User: Which surface of its target does this minibinder cover? The target is a LacI/GalR-like sensor domain-containing transcriptional regulator from unclassified Flavobacteriales.

Target: MFKTGEIYITPDDRDLVQIVKNAKSKHLKIGNEIGIISYNDSTLKEVVDNGITTISTDFIKMGQTLANMILNRSKRLVENSCSLIIRNSL

Starting binder: QRAPEFDPELSRELGLYVLREFDDRGIFIAIETGDHVGPIAARAPQTRDSAERNFRRIAYSAKAALEARQ

Modelled complex:
């Protein structure tokens, strides 16, 4: 069910795995014939295939910010934006 | 409405509560403490499994930062 030139975007890692498996079985080049973007970065996404492009918040930095908020007893809402992390699947 | 605790021991150690909220743009993860600290939030699509993993990453990062400052 792949269409060449399309970009597939998923927050679900199980769907990500299925997309990668199906593309490989059809000999489609991820990053060339189809694109993949996954939400929520992880170290696994650096190495799956030739690297998966993600849209993600920096959760490690978010934890560091939370620690500072605890120490300073901060009552303000802190929102953390997402960033695009380009790898070879796009 | 508060979501079930993803890691009760870690949550209790740091005094954290996880809030999942919905709006027209999707779900996000938000964290606060009982001492009126926060909330801190990330607006990104989450599944239940991704929210649990990301809570742990946030919480362990916060714990490490707190321990470094002693």
């Amino acid at each position: 069910m792949f269409k060449t030139g399309e970009i597939y975007i998923t927050p679900d890692d199980r769907d990500l795995v299925q997309i990668v498996k199906n593309a490989k079985s059809k000999h489609l080049k991820i990053g060339n014939e189809i694109g993949i973007i996954s939400y929520n970065d992880s170290t696994l996404k650096e190495v799956v295939d030739n690297g998966i492009t993600t849209i993600s918040t920096d959760f490690i930095k978010m934890g560091q910010t939370l620690a500072n908020m605890i120490l300073n007893r901060s009552k303000r809402l802190v929102e953390n934006s997402c960033s695009l992390i380009i790898r070879n699947s796009l | 409405q508060r979501a079930p605790e993803f890691d009760p021991e870690l949550s209790r150690e740091l005094g954290l509560y996880v809030l999942r909220e919905f709006d027209d743009r999707g779900i996000f993860i938000a964290i606060e403490t009982g001492d009126h600290v926060g909330p801190i939030a990330a607006r990104a699509p989450q599944t239940r499994d991704s929210a649990e993993r990301n809570f742990r990453r946030i919480a362990y990062s916060a714990k490490a930062a707190l321990e470094a400052r002693q």

Model: It covers the target's helix from F59 to L71, the stretch around V78, and loops near D13 and N40. The binder's second helix lies against that helix, while its third strand pairs with the backbone of V78 and N80. All structures here are computed, and each effect comes from a predicted assessment of the interface, with nothing measured.

User: Taking this binder as the parent, what does V37A+P39V+P45Q+R57H do?

Model: The modelled interaction gets much weaker, with no reliable placement. In the parent, these positions touch the target's I70, L77, Y39 and F59, respectively. Histidine may be too short to keep arginine's hydrogen bond to the target's D41 backbone, but no substitution can be singled out.

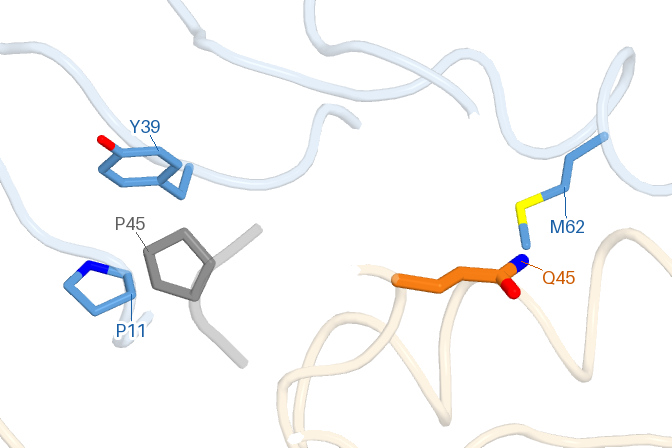
P45Q, overlaid on the parent's pose near target P11, Y39 and M62, with the old side chain gray, the new one orange and target residues blue. These views use one predicted model apiece and draw its polar contacts as dashes; the text goes by what most predictions agree on, which may be fewer bonds.

User: And A41R+A62L?

Model: This mutant has a far weaker modelled interaction and no dependable pose. Binder A41 pairs through its backbone with target V78 and N80, while binder A62 faces target G63 and L66. Glycine lets helices approach closely, so leucine may not fit.

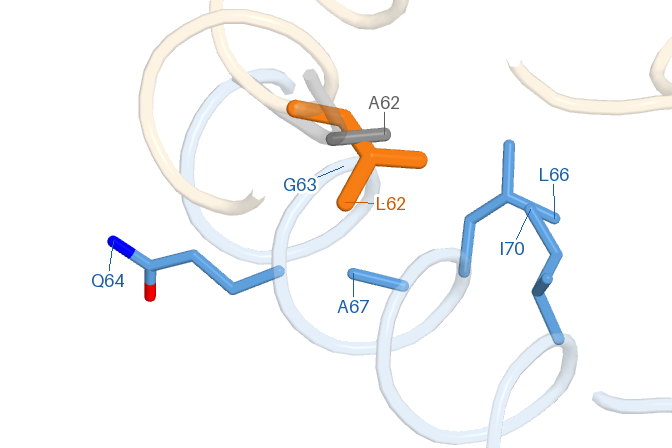
A62L, overlaid on the parent's pose near target G63, L66 and A67.

User: What about G38M+A62L?

Model: The modelled interaction weakens sharply, and the placement is uncertain. The parent's G38 hydrogen-bonds to the backbone of target S74. Since this mutant and the previous one share A62L, crowding between the helices is a plausible cause.

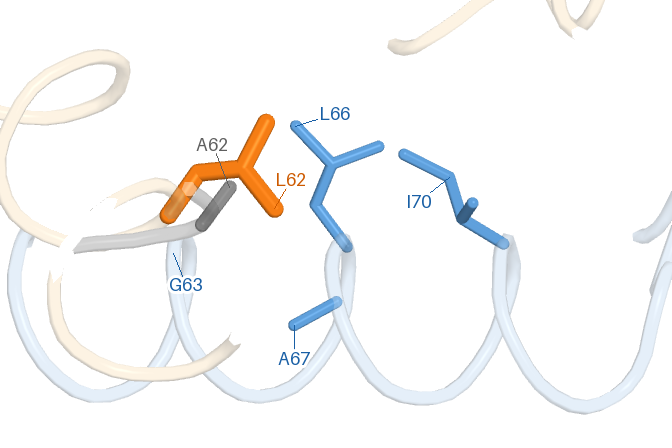
A62L beside target G63, L66, A67 and I70.

User: How does L16Y+A62S fare?

Model: Its modelled interaction is much weaker, without a trustworthy pose. Binder L16 and A62 both touch target L66, and each replacement brings a hydroxyl toward that greasy patch, which could be costly.

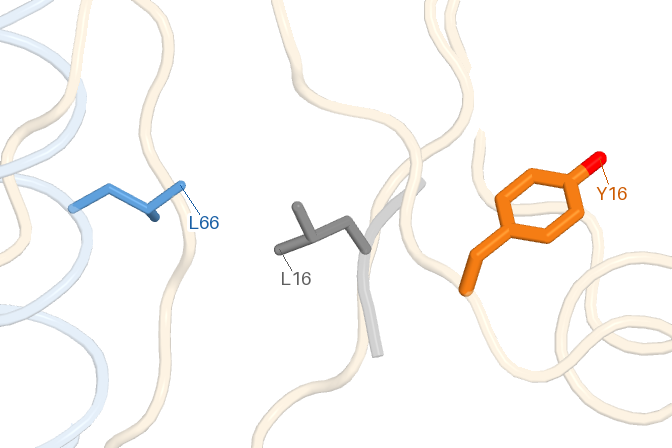
L16Y, overlaid on the parent's pose near target L66.

User: What happens with D35L+I40L?

Model: The modelled interaction becomes far weaker, and no clear arrangement emerges. Binder D35 only grazes target R73, but binder I40 nestles among target M62, T65, L66, M69 and V78. Leucine branches differently and favors strands less, so it may fit poorly, though losing the aspartate could also matter.

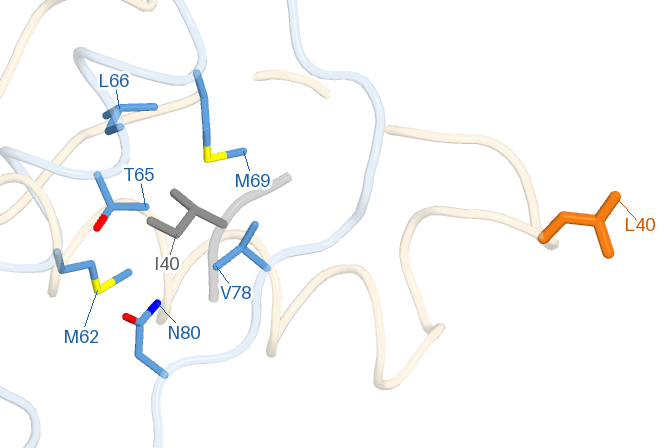
I40L, overlaid on the parent's pose near target M62, L66, M69 and V78.

User: And A44I+R69E?

Model: The modelled interaction gets stronger, and this mutant becomes the parent. Binder A44 only brushes target N40 and C82, whereas isoleucine rests against both, plus Y39 and S56, plausibly filling spare room. Binder E69 still touches target L71 but lacks arginine's hydrogen bond to N68. Binder A41 also loses a hydrogen bond to target N80, while staying paired.

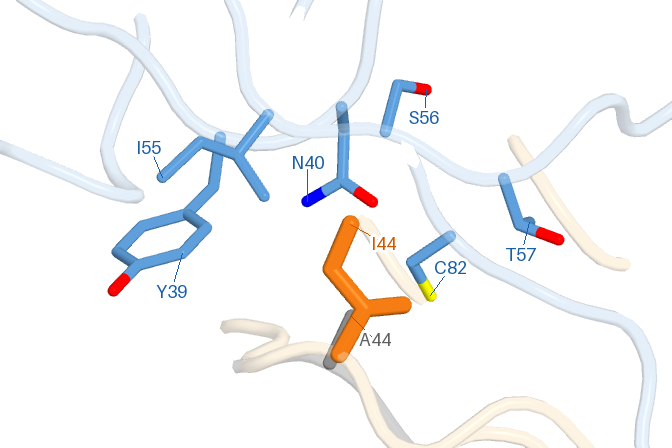
A44I among target Y39, N40, S56 and C82.

User: What does F28R+H36M do?

Model: It greatly weakens the modelled interaction, leaving the pose unresolved. Binder F28 has no persistent target contact, and binder H36 merely skims target R73, S74 and K75, so the contacts don't explain this.

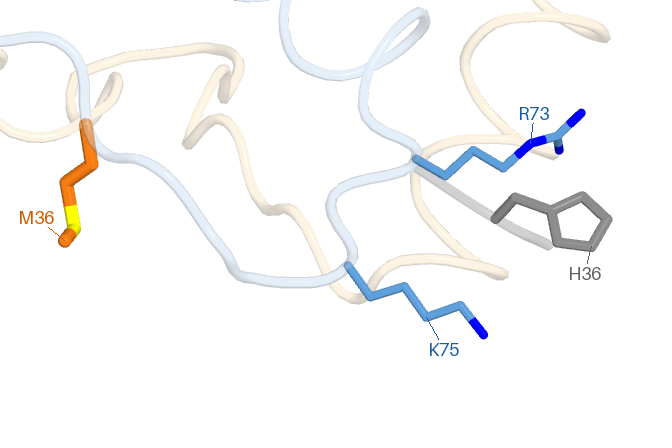
H36M, overlaid on the parent's pose near target R73 and K75.

User: How about G38M+A41R+I44L+E69S?

Model: The modelled interaction gets much stronger, making this the new parent. Binder M38 trades glycine's backbone hydrogen bond for nonpolar contact with target M69, I70 and R73. Binder R41 keeps the strand pairing and adds a salt bridge to target E79. Binder L44 leaves target Y39 and C82 and reaches I55, T57 and F59, while binder S69 hardly meets target L71.

Nearby, binder L16 shifts from target L66 to I70, and binder I29 and I31 join that patch. Credit cannot be divided, but seeing G38M and A41R accommodated here casts more suspicion on A62L.

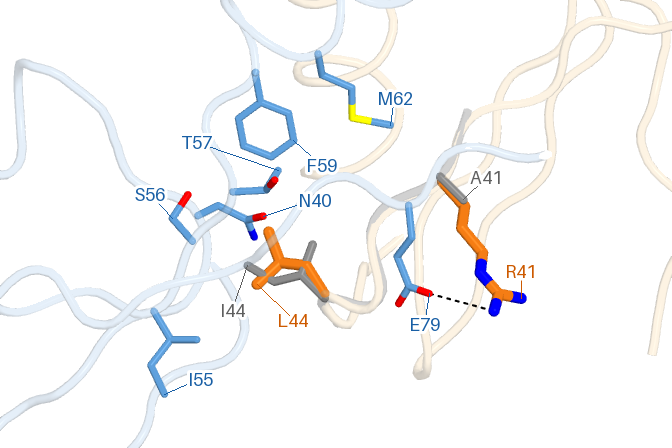
I44L and A41R with target I55, T57, F59 and E79.

User: What comes of L16W+F28L?

Model: A weaker modelled interaction. Binder W16 touches target I70 just as leucine does, so its bulk finds no new partner. Binder L28 loses phenylalanine's faint contact with target L77, and binder L44 slips off target T57, perhaps reflecting a subtle shift.

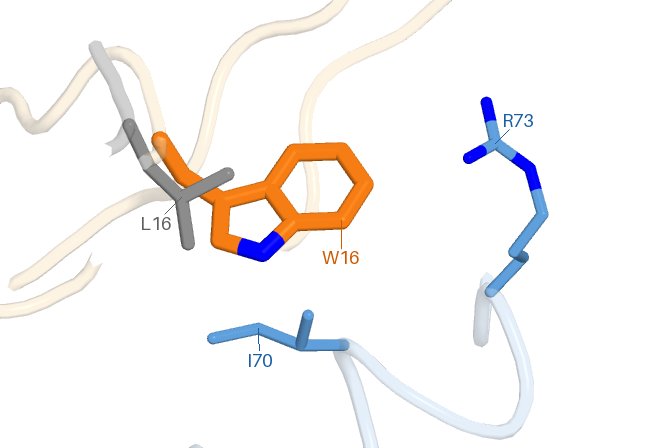
L16W beside target I70 and R73.

User: And F28L+L44I+I58F+A62R?

Model: The modelled interaction is far weaker, with no credible placement. Isoleucine 44 fits an earlier parent, so stronger suspects are binder F58, enlarging a side chain already against target F59 and M62, and binder R62, bringing bulk and charge opposite target G63.

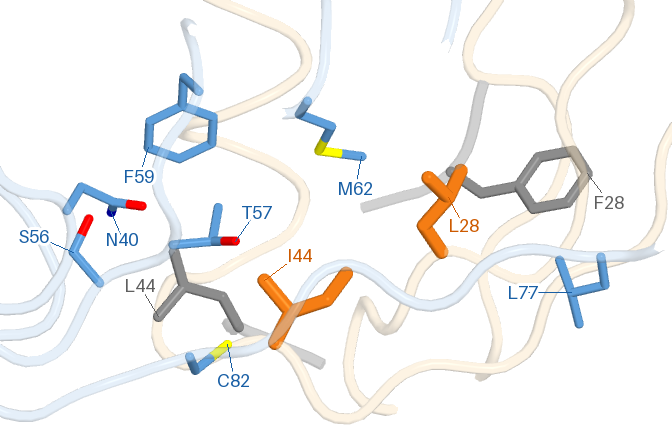
L44I and F28L, overlaid on the parent's pose near target S56, T57, F59 and L77.

User: What about R12E+M38G+P39S+L44V?

Model: The modelled interaction is essentially unchanged, and the parent stays. Binder position 12 has no lasting target contact either way. Binder G38 gives up most of methionine's contact, and S39 lets go of target R76 and L77 but stays paired with V78. Binder V44 keeps target T57 and F59 and exchanges N40, I55 and S56 for Y39. New contacts, including binder I27 with target F59, may compensate, so neither M38 nor L44 looks indispensable.

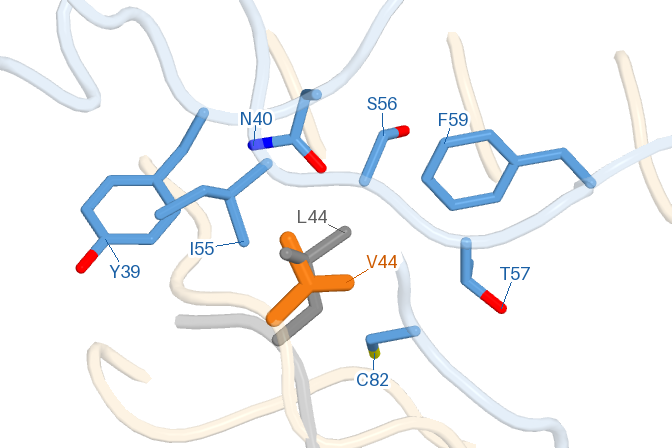
L44V among target Y39, T57 and F59.

User: How does I31M+P39D+R41V+S69W turn out?

Model: Much weaker in its modelled interaction, with the pose in doubt. Binder V41 cannot form the salt bridge to target E79, and binder D39 puts a charge beside target L77. Binder M31 may also fit target L66 and I70 less well than isoleucine.

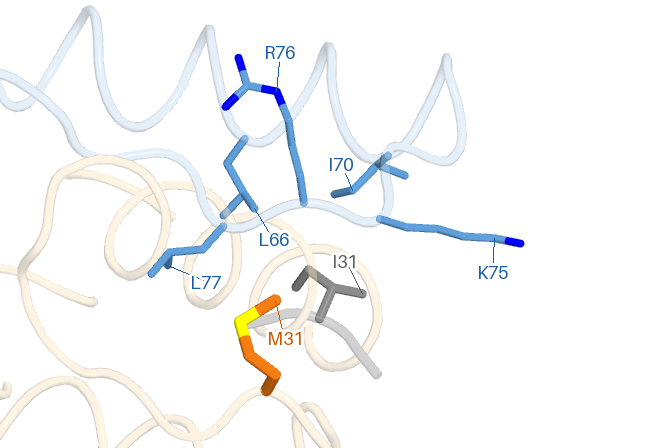
I31M, overlaid on the parent's pose near target L66 and I70.

User: And R43Y+P45K?

Model: Here the modelled interaction weakens greatly, and no firm pose appears. Tyrosine cannot replace binder R43's salt bridge to target E79, and lysine removes the rigid proline resting against target Y39. Either could unsettle this binder loop.

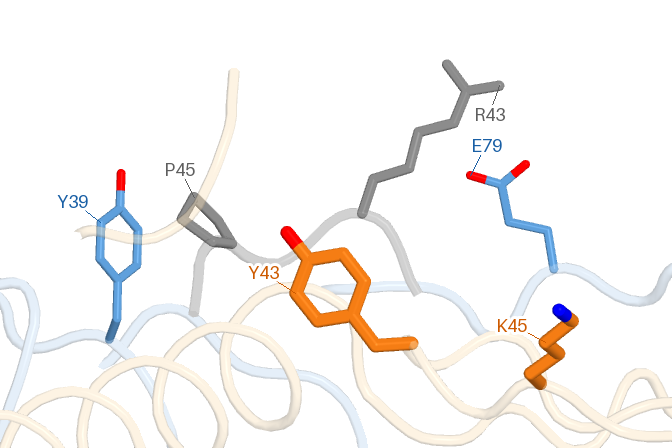
R43Y and P45K, overlaid on the parent's pose near target Y39 and E79.

User: What does L16V+A62P do?

Model: It makes the modelled interaction far weaker and the placement unreliable. Binder V16 may fall short of target I70, while proline probably distorts the binder's helix where it passes target G63.

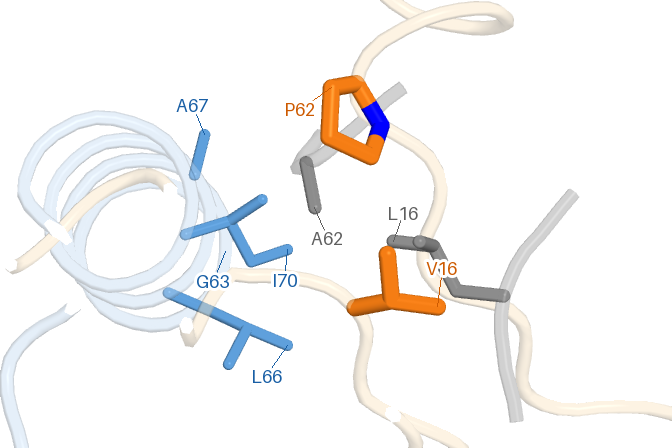
A62P and L16V, overlaid on the parent's pose near target G63, L66 and I70.

User: How about I31F+L44F+S61L+S69T?

Model: The modelled interaction gets much weaker, with no convincing arrangement. Binder S61 hydrogen-bonds to the backbone of target I60 and Q64, which leucine's side chain cannot do. The binder's new aromatic rings may also crowd target L66 and I70 at position 31, and T57 and F59 at position 44.

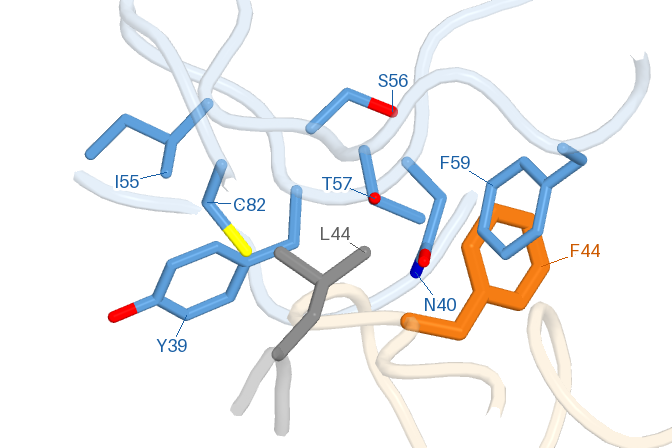
L44F, overlaid on the parent's pose near target N40, T57 and F59.

User: And P39V+R43K?

Model: The modelled interaction is weaker. Binder V39 keeps its pairing with target V78 and contact with L77, but loses R76. Binder K43 touches target E79 without forming the salt bridge, suggesting that positive charge alone may not replace arginine's reach and geometry.

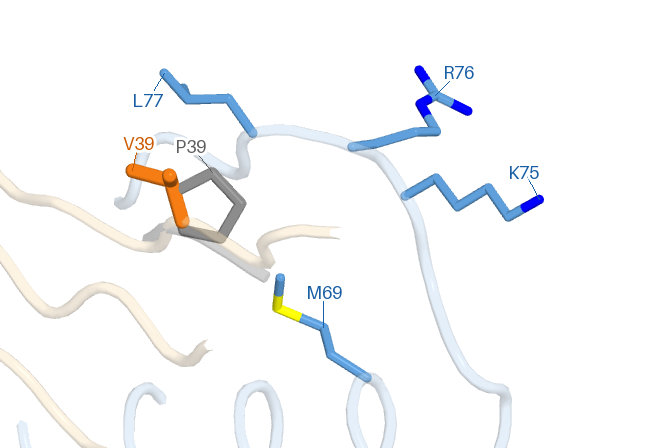
P39V beside target R76 and L77.

User: Which design is best overall, and what does this target want?

Model: The best carries G38M+A41R+A44L+R69S relative to the start. Its modelled interaction is much stronger, and its interface is confidently predicted.

Best binder: QRAPEFDPELSRELGLYVLREFDDRGIFIAIETGDHVMPIRARLPQTRDSAERNFRRIAYSAKAALEASQ

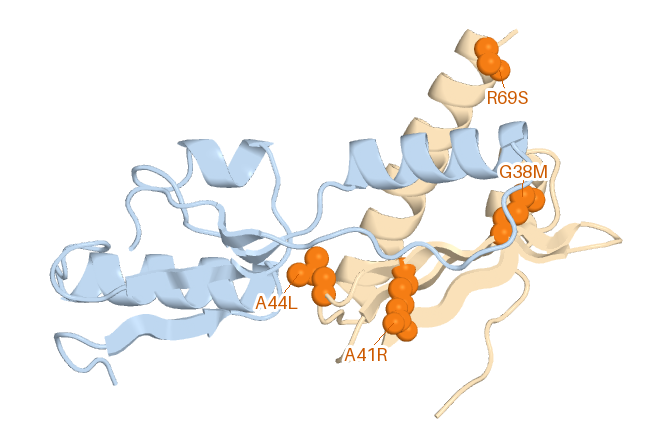
The whole complex, with the target pale blue, the binder pale orange and side chains that differ from the start as orange spheres.

The predictions favor a binder strand paired with target V78 and N80, with I40 tucked against target M62, L66 and M69. They favor arginines at binder 41 and 43 for target E79, and a medium aliphatic side chain at binder 44 near target T57 and F59. Binder L16, I29, I31 and the replaceable M38 give nonpolar cover around target L66 and I70.

Along the binder's helix, they favor keeping R57 and S61 for backbone hydrogen bonds, I58 against target F59 and M62, and little A62 opposite target G63. They argue against bulk, polarity or proline at binder 62, aromatic replacements at 16, 31, 44 and 58, and giving up R43. Since every mutant combines substitutions, these preferences remain inferences.